# Designing a nanobody against a stress responsive barrel protein

The surface covered by this nanobody is mostly helix and loop, with strands along one edge, and it mixes small side chains with charged and nonpolar ones. It belongs to a stress responsive alpha-beta barrel domain-containing protein from Vandammella animalimorsus. All structures and binding effects described here were predicted by computation, and none was measured.

Target sequence, possibly a single domain: MQLHIVLMAFHATPSDELQQHIDTAFRRMPALCEGLLRYELVKNHSSTSAQYSHALLSVFASPGHLSAYRVSPEHDALMQLLKPHVREIVVLDTPWPASLSTLPA

Starting nanobody: QVQLVESGGGLVQAGDSLRLSCAASGRDFSRYDMGWFRQAPGKERERVASIDYNGEYTDYADSVKGRFTISRDNAKRTLYLQMNTLKPEDTAVYYCAAANKLGDFYWGQGTQVTVSS

A model of the two together, with the target as the first chain:
Amino acid sequence: MQLHIVLMAFHATPSDELQQHIDTAFRRMPALCEGLLRYELVKNHSSTSAQYSHALLSVFASPGHLSAYRVSPEHDALMQLLKPHVREIVVLDTPWPASLSTLPA
Amino acid sequence: QVQLVESGGGLVQAGDSLRLSCAASGRDFSRYDMGWFRQAPGKERERVASIDYNGEYTDYADSVKGRFTISRDNAKRTLYLQMNTLKPEDTAVYYCAAANKLGDFYWGQGTQVTVSS
Repeated sequence: MQLHIVLMAFHATPSDELQQHIDTAFRRMPALCEGLLRYELVKNHSSTSAQYSHALLSVFASPGHLSAYRVSPEHDALMQLLKPHVREIVVLDTPWPASLSTLPA
Repeated sequence: QVQLVESGGGLVQAGDSLRLSCAASGRDFSRYDMGWFRQAPGKERERVASIDYNGEYTDYADSVKGRFTISRDNAKRTLYLQMNTLKPEDTAVYYCAAANKLGDFYWGQGTQVTVSS
């Protein structure tokens, strides 16, 4: 399994309407992409690095599935929606840590 | 900033083989995940195969597994699709696509593959 985390900083706090549109676009992705096991857009509640107000938390079945996702038209459509609003992203890609597999489901 | 040009399409008979090529221009070819897509008349564009930036991981649509092979040569800035045992249902315009980790995404112009029975 492959862990894919994306921290996002927006130019300005998204309006409620924009936030709802973004939530809908992210929520559709698991049905459109093969091997996408977990896919959650979350808000950052930390006071440290609060400029990164949102994060994608995702788990892919393999690095190949993550690669296929990145080169998909569905992912491109999502990036085009975000691009005018997102100032900066930080990406972490790592093999799924064995220690996390011991957590309750 | 990246341009993709497909070649190798044509008219063939069922059971034949074809090799498609996608030549990339621009910098940083080795930073792009790549894929082949196809679109038949009246149908939506569908993924055929994908390959990661260094060629380590591949993925295939079920309809082409065992018949098609995606590969890349980063030194030549070229993506390939070897298509064996072609069927009439493989008839489509084939597109090359490239994406990097920053969300940049590029399509080629397409090459026609026609498989007659």

Residues are numbered sequentially along each chain, without an antibody numbering scheme. Every substitution was in the binder, and each trial was built on and compared with the best design so far.

## Trial 1: D33N, K101F and F105D

Binder D33, in CDR1, hydrogen-bonded to target S67 and formed a salt bridge with R70. In CDR3, K101 lay against target R70, and F105 against V71, S72 and D76. The variant ranked far lower, with no reliable model of the complex. Losing a salt bridge and an aromatic contact together may explain this, but the effects could not be separated.

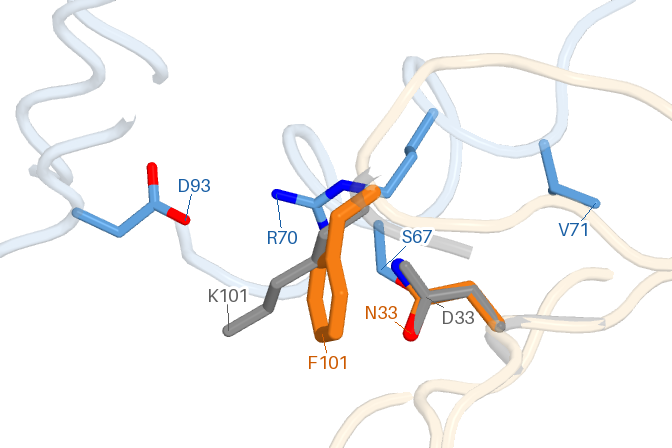
K101F and D33N are overlaid on the earlier pose near target S67, R70, V71 and D93, with old side chains gray, new ones orange and target residues blue. Here and below, any dashes link polar atoms that lie close in one sampled model; some don't hold up in repeat predictions, and the text doesn't count them.

## Trial 2: G35N, S50V and F105R

Binder G35, in CDR1, grazed target V71, while S50, in CDR2, rested on A68 and F105 covered V71, S72 and D76. These substitutions scored far below the starting design, and again the binder could not be placed with confidence. Both trials had removed F105, hinting that its ring mattered.

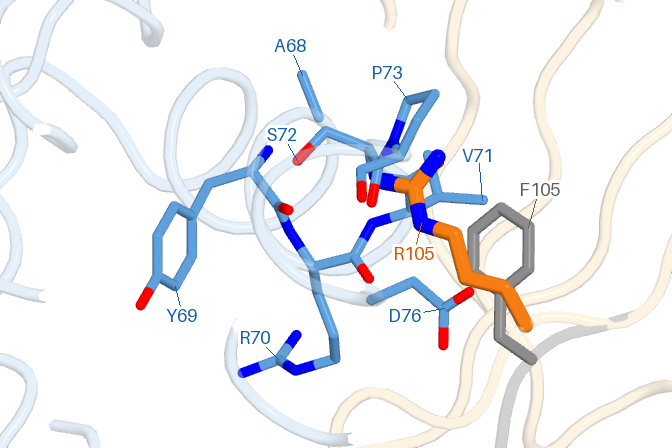
F105R is overlaid on the earlier pose beside target R70, V71, S72, P73 and D76.

## Trial 3: K101E

Binder K101 held a positive charge against the likewise positive target R70. Reversing it was predicted to be helpful, and K101E was carried forward. Glutamate touched R70 and V91, although it also approached the negative D93. Elsewhere, binder G103 and D104 engaged target K83, while D33 lost its hydrogen bond to S67. Relief of repulsion with R70 probably contributed to the gain.

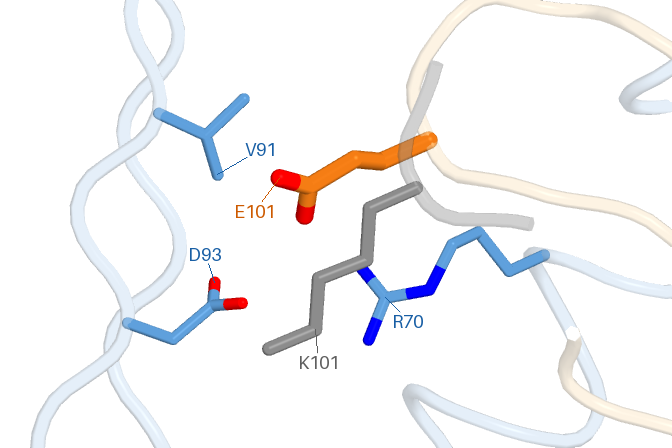
K101E is shown with target R70, V91 and D93.

## Trial 4: S50I, Y57F and D104E

In CDR2, binder S50 touched target A68 and Y57 touched P63; in CDR3, D104 formed a salt bridge with K83. The combination ranked lower. I50 stayed on A68, F57 shifted to G64, and E104 found no stable partner. The lost bridge may have contributed, though no substitution was isolated.

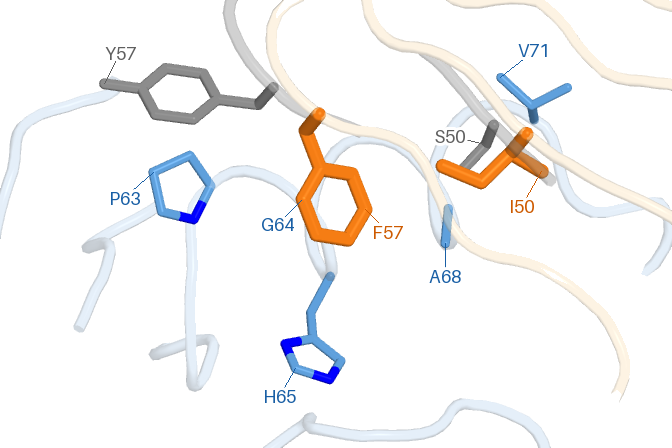
S50I and Y57F are shown near target P63, G64 and A68.

## Trial 5: S50V, E101D and L102M

Binder S50 sat on target A68, E101 on R70 and V91, and neighboring L102 on I89. This variant scored above its parent and became the best design so far, keeping all three substitutions.

V50 reached S67 as well as A68, M102 stayed on I89, and D101 formed a salt bridge with R70. Binder D33 regained its hydrogen bond to S67, while D104 lost its bridge to K83. The shorter acid plausibly met R70 at a better distance, but this trial could not apportion credit.

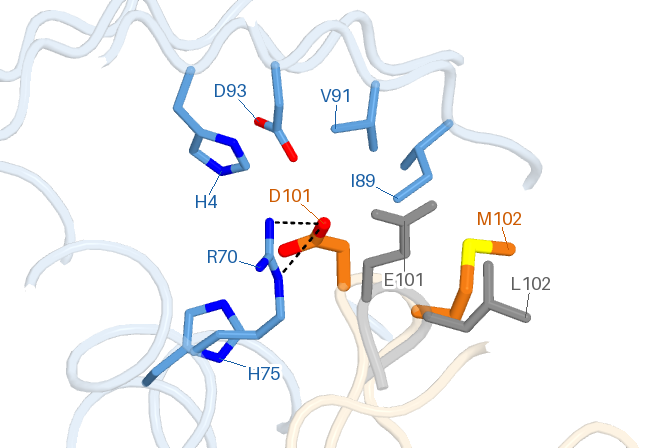
E101D and L102M are shown near target R70, I89, V91 and D93.

## Trial 6: D33S, V50F and T58S

Binder D33 engaged target S67 and R70, V50 rested on S67 and A68, and T58, in CDR2, brushed G64. The set was predicted to be very harmful. S33 only skimmed V71, F50 kept valine's partners, and S58 made no lasting contact. The missing salt bridge to R70 was a likely cause, perhaps compounded by bulk at position 50.

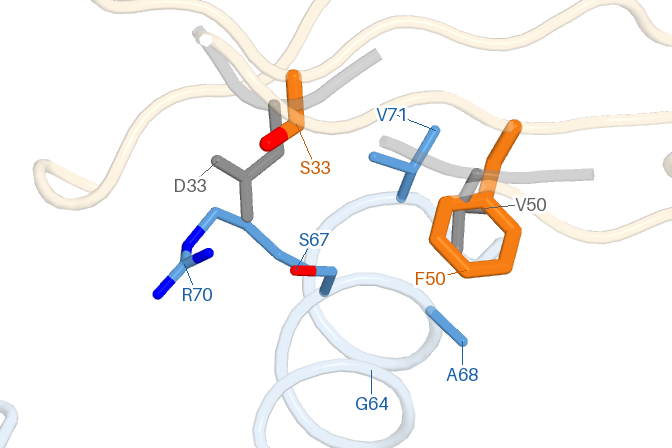
V50F and D33S are shown with target S67, A68, R70 and V71.

## Trial 7: D101E

Binder D101 touched target V91 and paired with R70. Lengthening it by one methylene lowered the ranking. E101 kept V91 and remained near D93 but lost R70. This isolated reversal suggested that the acid's reach mattered as well as its charge.

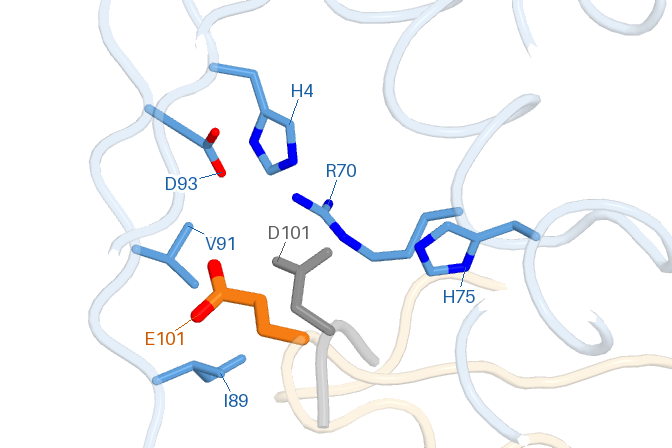
D101E is shown among target R70, V91 and D93.

## Trial 8: N100G

Binder N100, in CDR3, made only glancing contact with target R70 and H75. The glycine variant scored far below the best design so far. G100 still grazed H75, and the contact changes hardly explained so large a drop. Glycine may have loosened the loop that positions D101.

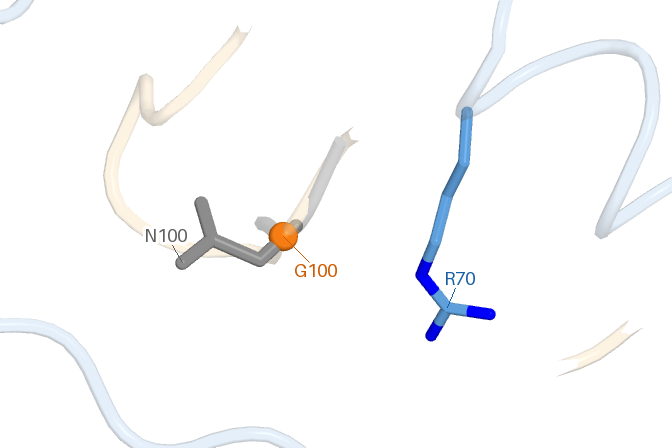
N100G is shown near target R70.

## Trial 9: D52N

Binder D52, in CDR2, lightly touched target S67. Replacing the acid with its amide was predicted to be harmful. N52 made the same faint contact, but binder D101 lost its salt bridge to R70 while D104 regained one to K83. Any effect was probably indirect.

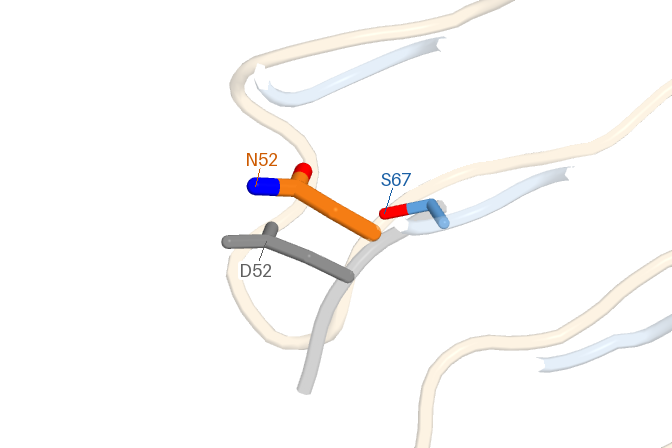
D52N is shown beside target S67.

## Trial 10: D33Y, V50T and D59V

Binder D33 engaged target S67 and R70, V50 touched S67 and A68, and D59, in CDR2, lay on G64. The result ranked much lower. Y33 hydrogen-bonded to R70, T50 touched A68 and V71, and V59 spread over G64, H65 and A68. These contacts may have been poor compensation for the salt bridge lost at position 33.

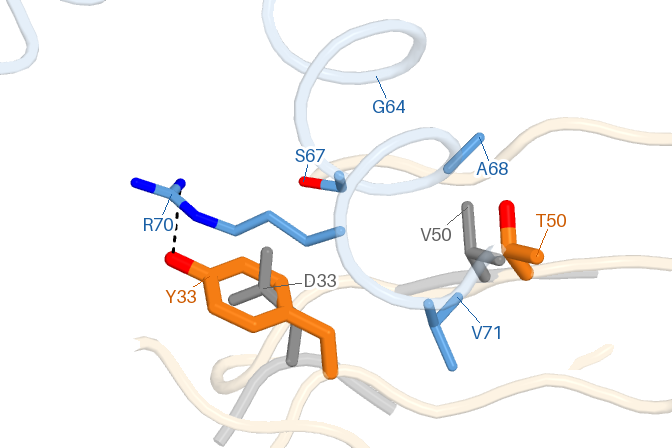
D33Y and V50T are shown near target S67, A68, R70 and V71.

## Trial 11: D52Y

Binder D52 was only marginally in contact with target S67. Tyrosine here scored below aspartate, even though its ring rested on P63 and S67. The contacts did not explain the decline, a reminder that covering more surface need not improve predicted binding.

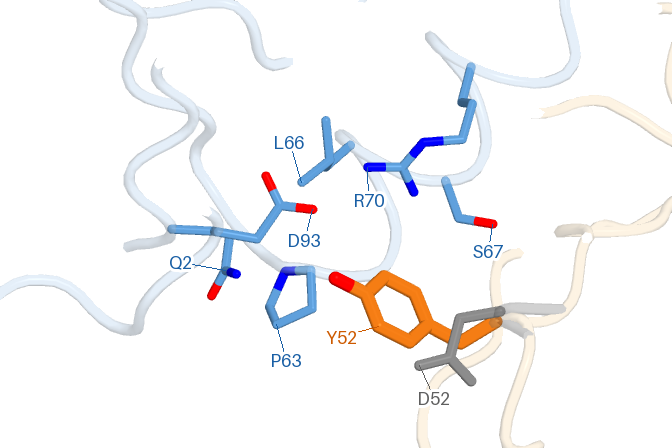
D52Y is shown with nearby target residues, including P63, S67 and R70.

## Trial 12: N100E

Binder N100 skirted target R70 and H75. An acid at this position was predicted to be harmful. E100 remained peripheral and formed no salt bridge, while the backbone of binder G103 lost a hydrogen bond to target Q80. As with glycine, a change in loop shape was a possible cause.

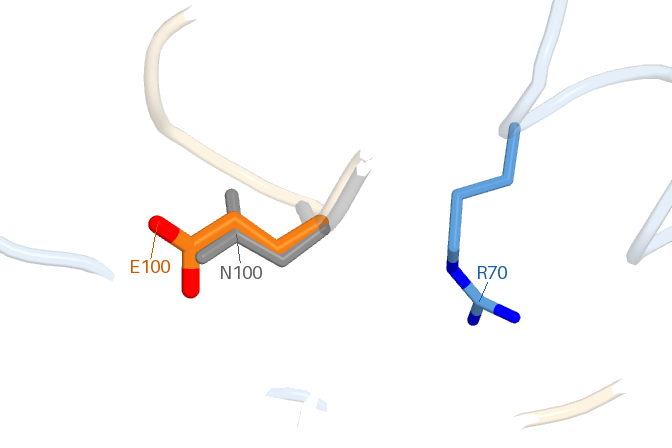
N100E is shown near target R70.

## Trial 13: D101H

Binder D101 bridged to target R70 and lay against V91. With histidine, the design ranked far lower. H101 still touched R70 but lost both the salt bridge and V91, suggesting that a bulkier, mostly neutral ring could not replace the acid.

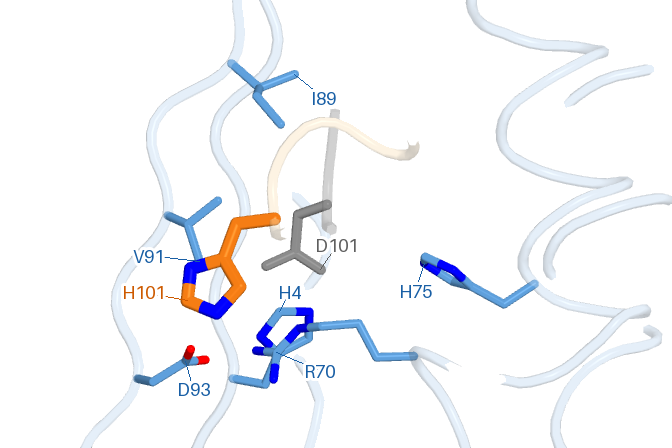
D101H is shown with target R70, V91 and D93.

## Trial 14: T58N

Binder T58 just reached target G64. The substitution was predicted to be harmless, scoring about level with its parent, and was not kept. N58 made the same slight contact, consistent with a position at the margin of the interface.

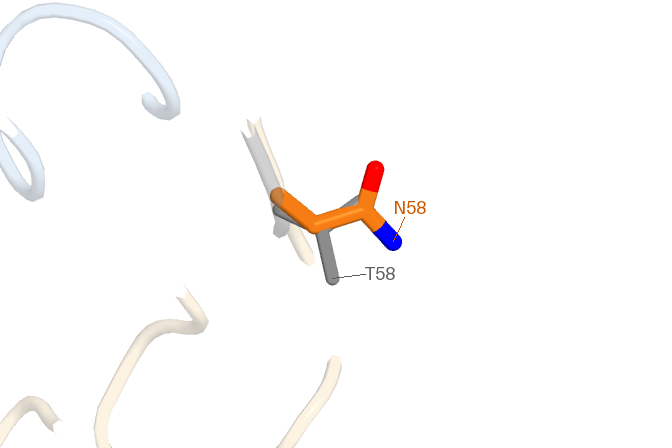
T58N is shown with no target residue close enough to draw.

## Trial 15: V50S, D101E and F105R

Binder V50 touched target S67 and A68, D101 paired with R70, and F105 covered V71, S72 and D76. Together, the substitutions scored far below the best design so far. S50 lost S67, E101 lost the salt bridge, and R105 hydrogen-bonded to the backbone of V71 and S72. D101E alone had cost less, so giving up the nonpolar valine, phenylalanine or both probably added to the loss.

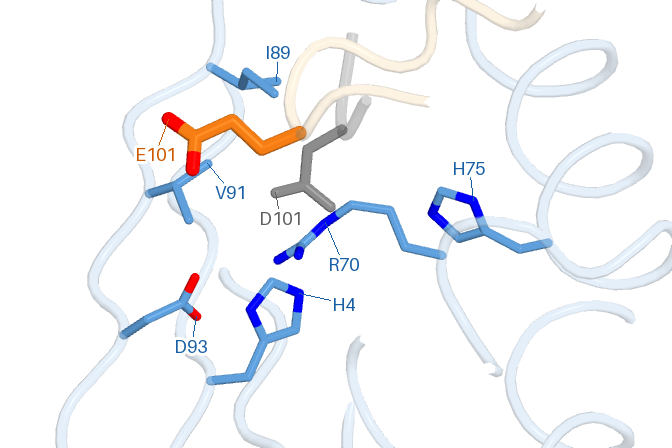
D101E is shown beside target R70, V91 and D93.

## Trial 16: D101N

The carboxylate of binder D101 lay against target R70 and V91, with the negative D93 nearby. Neutralizing it was predicted to be strongly harmful. N101 still touched R70 and V91 but formed no salt bridge. Since the two side chains are similar in shape, attraction to R70 apparently outweighed any repulsion from D93.

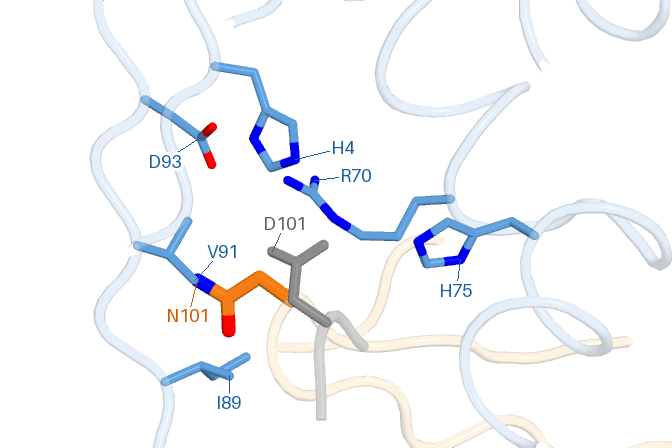
D101N is shown among target R70, V91 and D93.

## Trial 17: I51Y, Y57F and D59N

Along CDR2, binder I51 grazed target S67, Y57 rested on P63, and D59 on G64. This variant ranked far lower. Y51 and F57 kept the old contacts and N59 added A68, so the interface offered little explanation. Position 51 usually points into the nanobody core, where tyrosine may have fitted poorly.

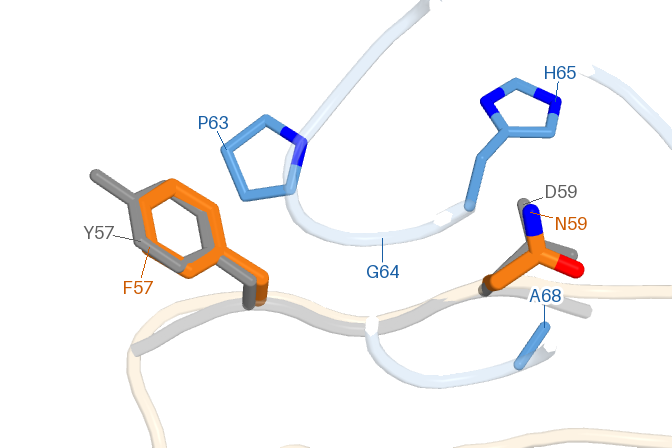
D59N and Y57F are shown near target P63, G64, H65 and A68.

## Trial 18: D59Y

Binder D59 touched target G64, not far from the similarly charged E34. Tyrosine ranked higher, and D59Y joined the best design so far. Y59 hydrogen-bonded to E34 and lay across G64, H65 and A68, while binder V50 gained contact with V71. The ring probably suited the open surface left by small side chains, and its hydroxyl gave E34 a partner in place of a like charge.

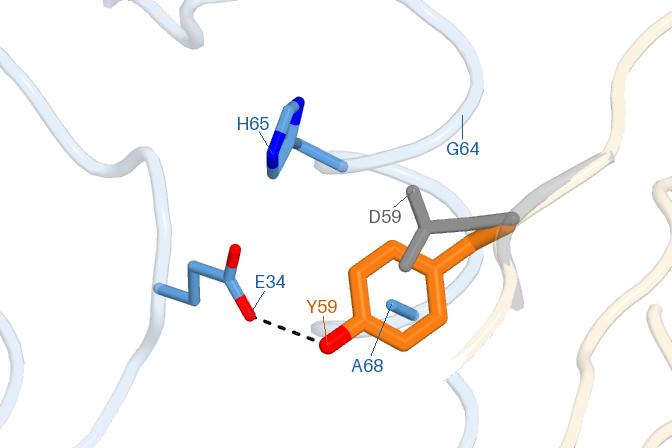
D59Y is shown with target E34, G64, H65 and A68.

## Trial 19: D52S

Binder D52 sat at the fringe of target S67. Serine left the ranking essentially unchanged and was not adopted. S52 made the same light contact. A negative charge therefore seemed dispensable here, leaving the earlier cost of asparagine unexplained.

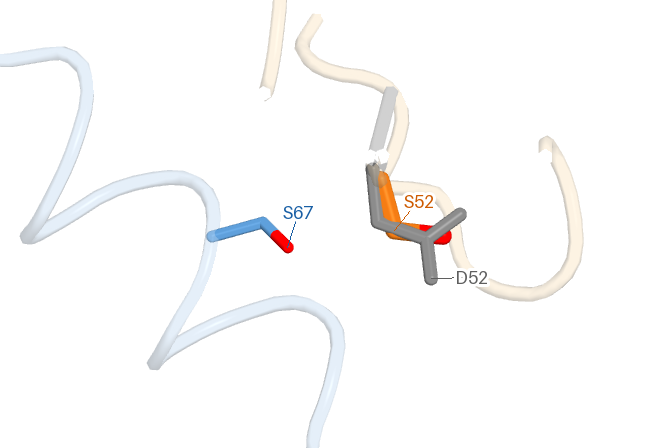
D52S is shown beside target S67.

## The final design

The best design overall came from trial 18 and carried S50V, D59Y, K101D and L102M. It ranked far above the starting nanobody, and its interface was predicted with confidence.

Final sequence: QVQLVESGGGLVQAGDSLRLSCAASGRDFSRYDMGWFRQAPGKERERVAVIDYNGEYTYYADSVKGRFTISRDNAKRTLYLQMNTLKPEDTAVYYCAAANDMGDFYWGQGTQVTVSS

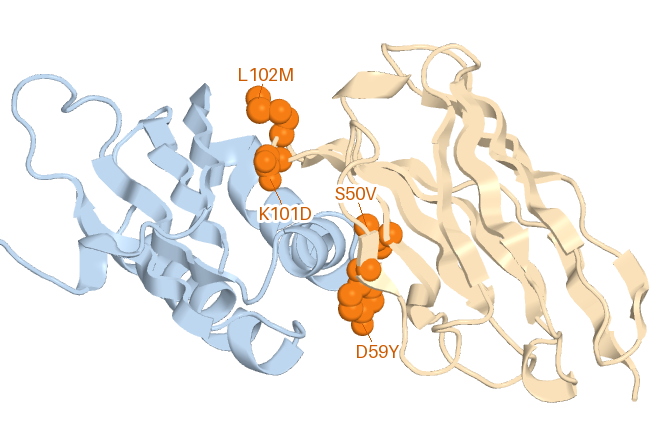
The final complex is shown with the target pale blue, the binder pale orange and side chains that differ from the start as orange spheres.

## What this target wants from a binder

The predictions favor short acids around target R70. The evidence was strongest at binder position 101, where aspartate outranked glutamate, asparagine and histidine, and glutamate outranked lysine. Binder D33 also paired with R70, and every variant lacking it scored far lower, although each carried other substitutions.

Along the neighboring helix, the predictions favor tyrosine at binder position 59, covering target G64, H65 and A68 and hydrogen-bonding to E34. Nonpolar contacts completed much of the modelled interface: binder V50 on target A68 and V71, F37 on V71 and P73, Y57 on P63, M102 on I89, and F105 on V71, S72 and D76. Binder D104 added a salt bridge to target K83. None of these supporting residues was tested alone.

The predictions argue against a neutral or positive side chain at binder position 101 and, less directly, against replacing D33 or F105. They also caution against treating light contacts as free to change: position 58 tolerated asparagine and position 52 tolerated serine, but asparagine or tyrosine at 52, and glutamate or especially glycine at 100, were predicted to weaken binding.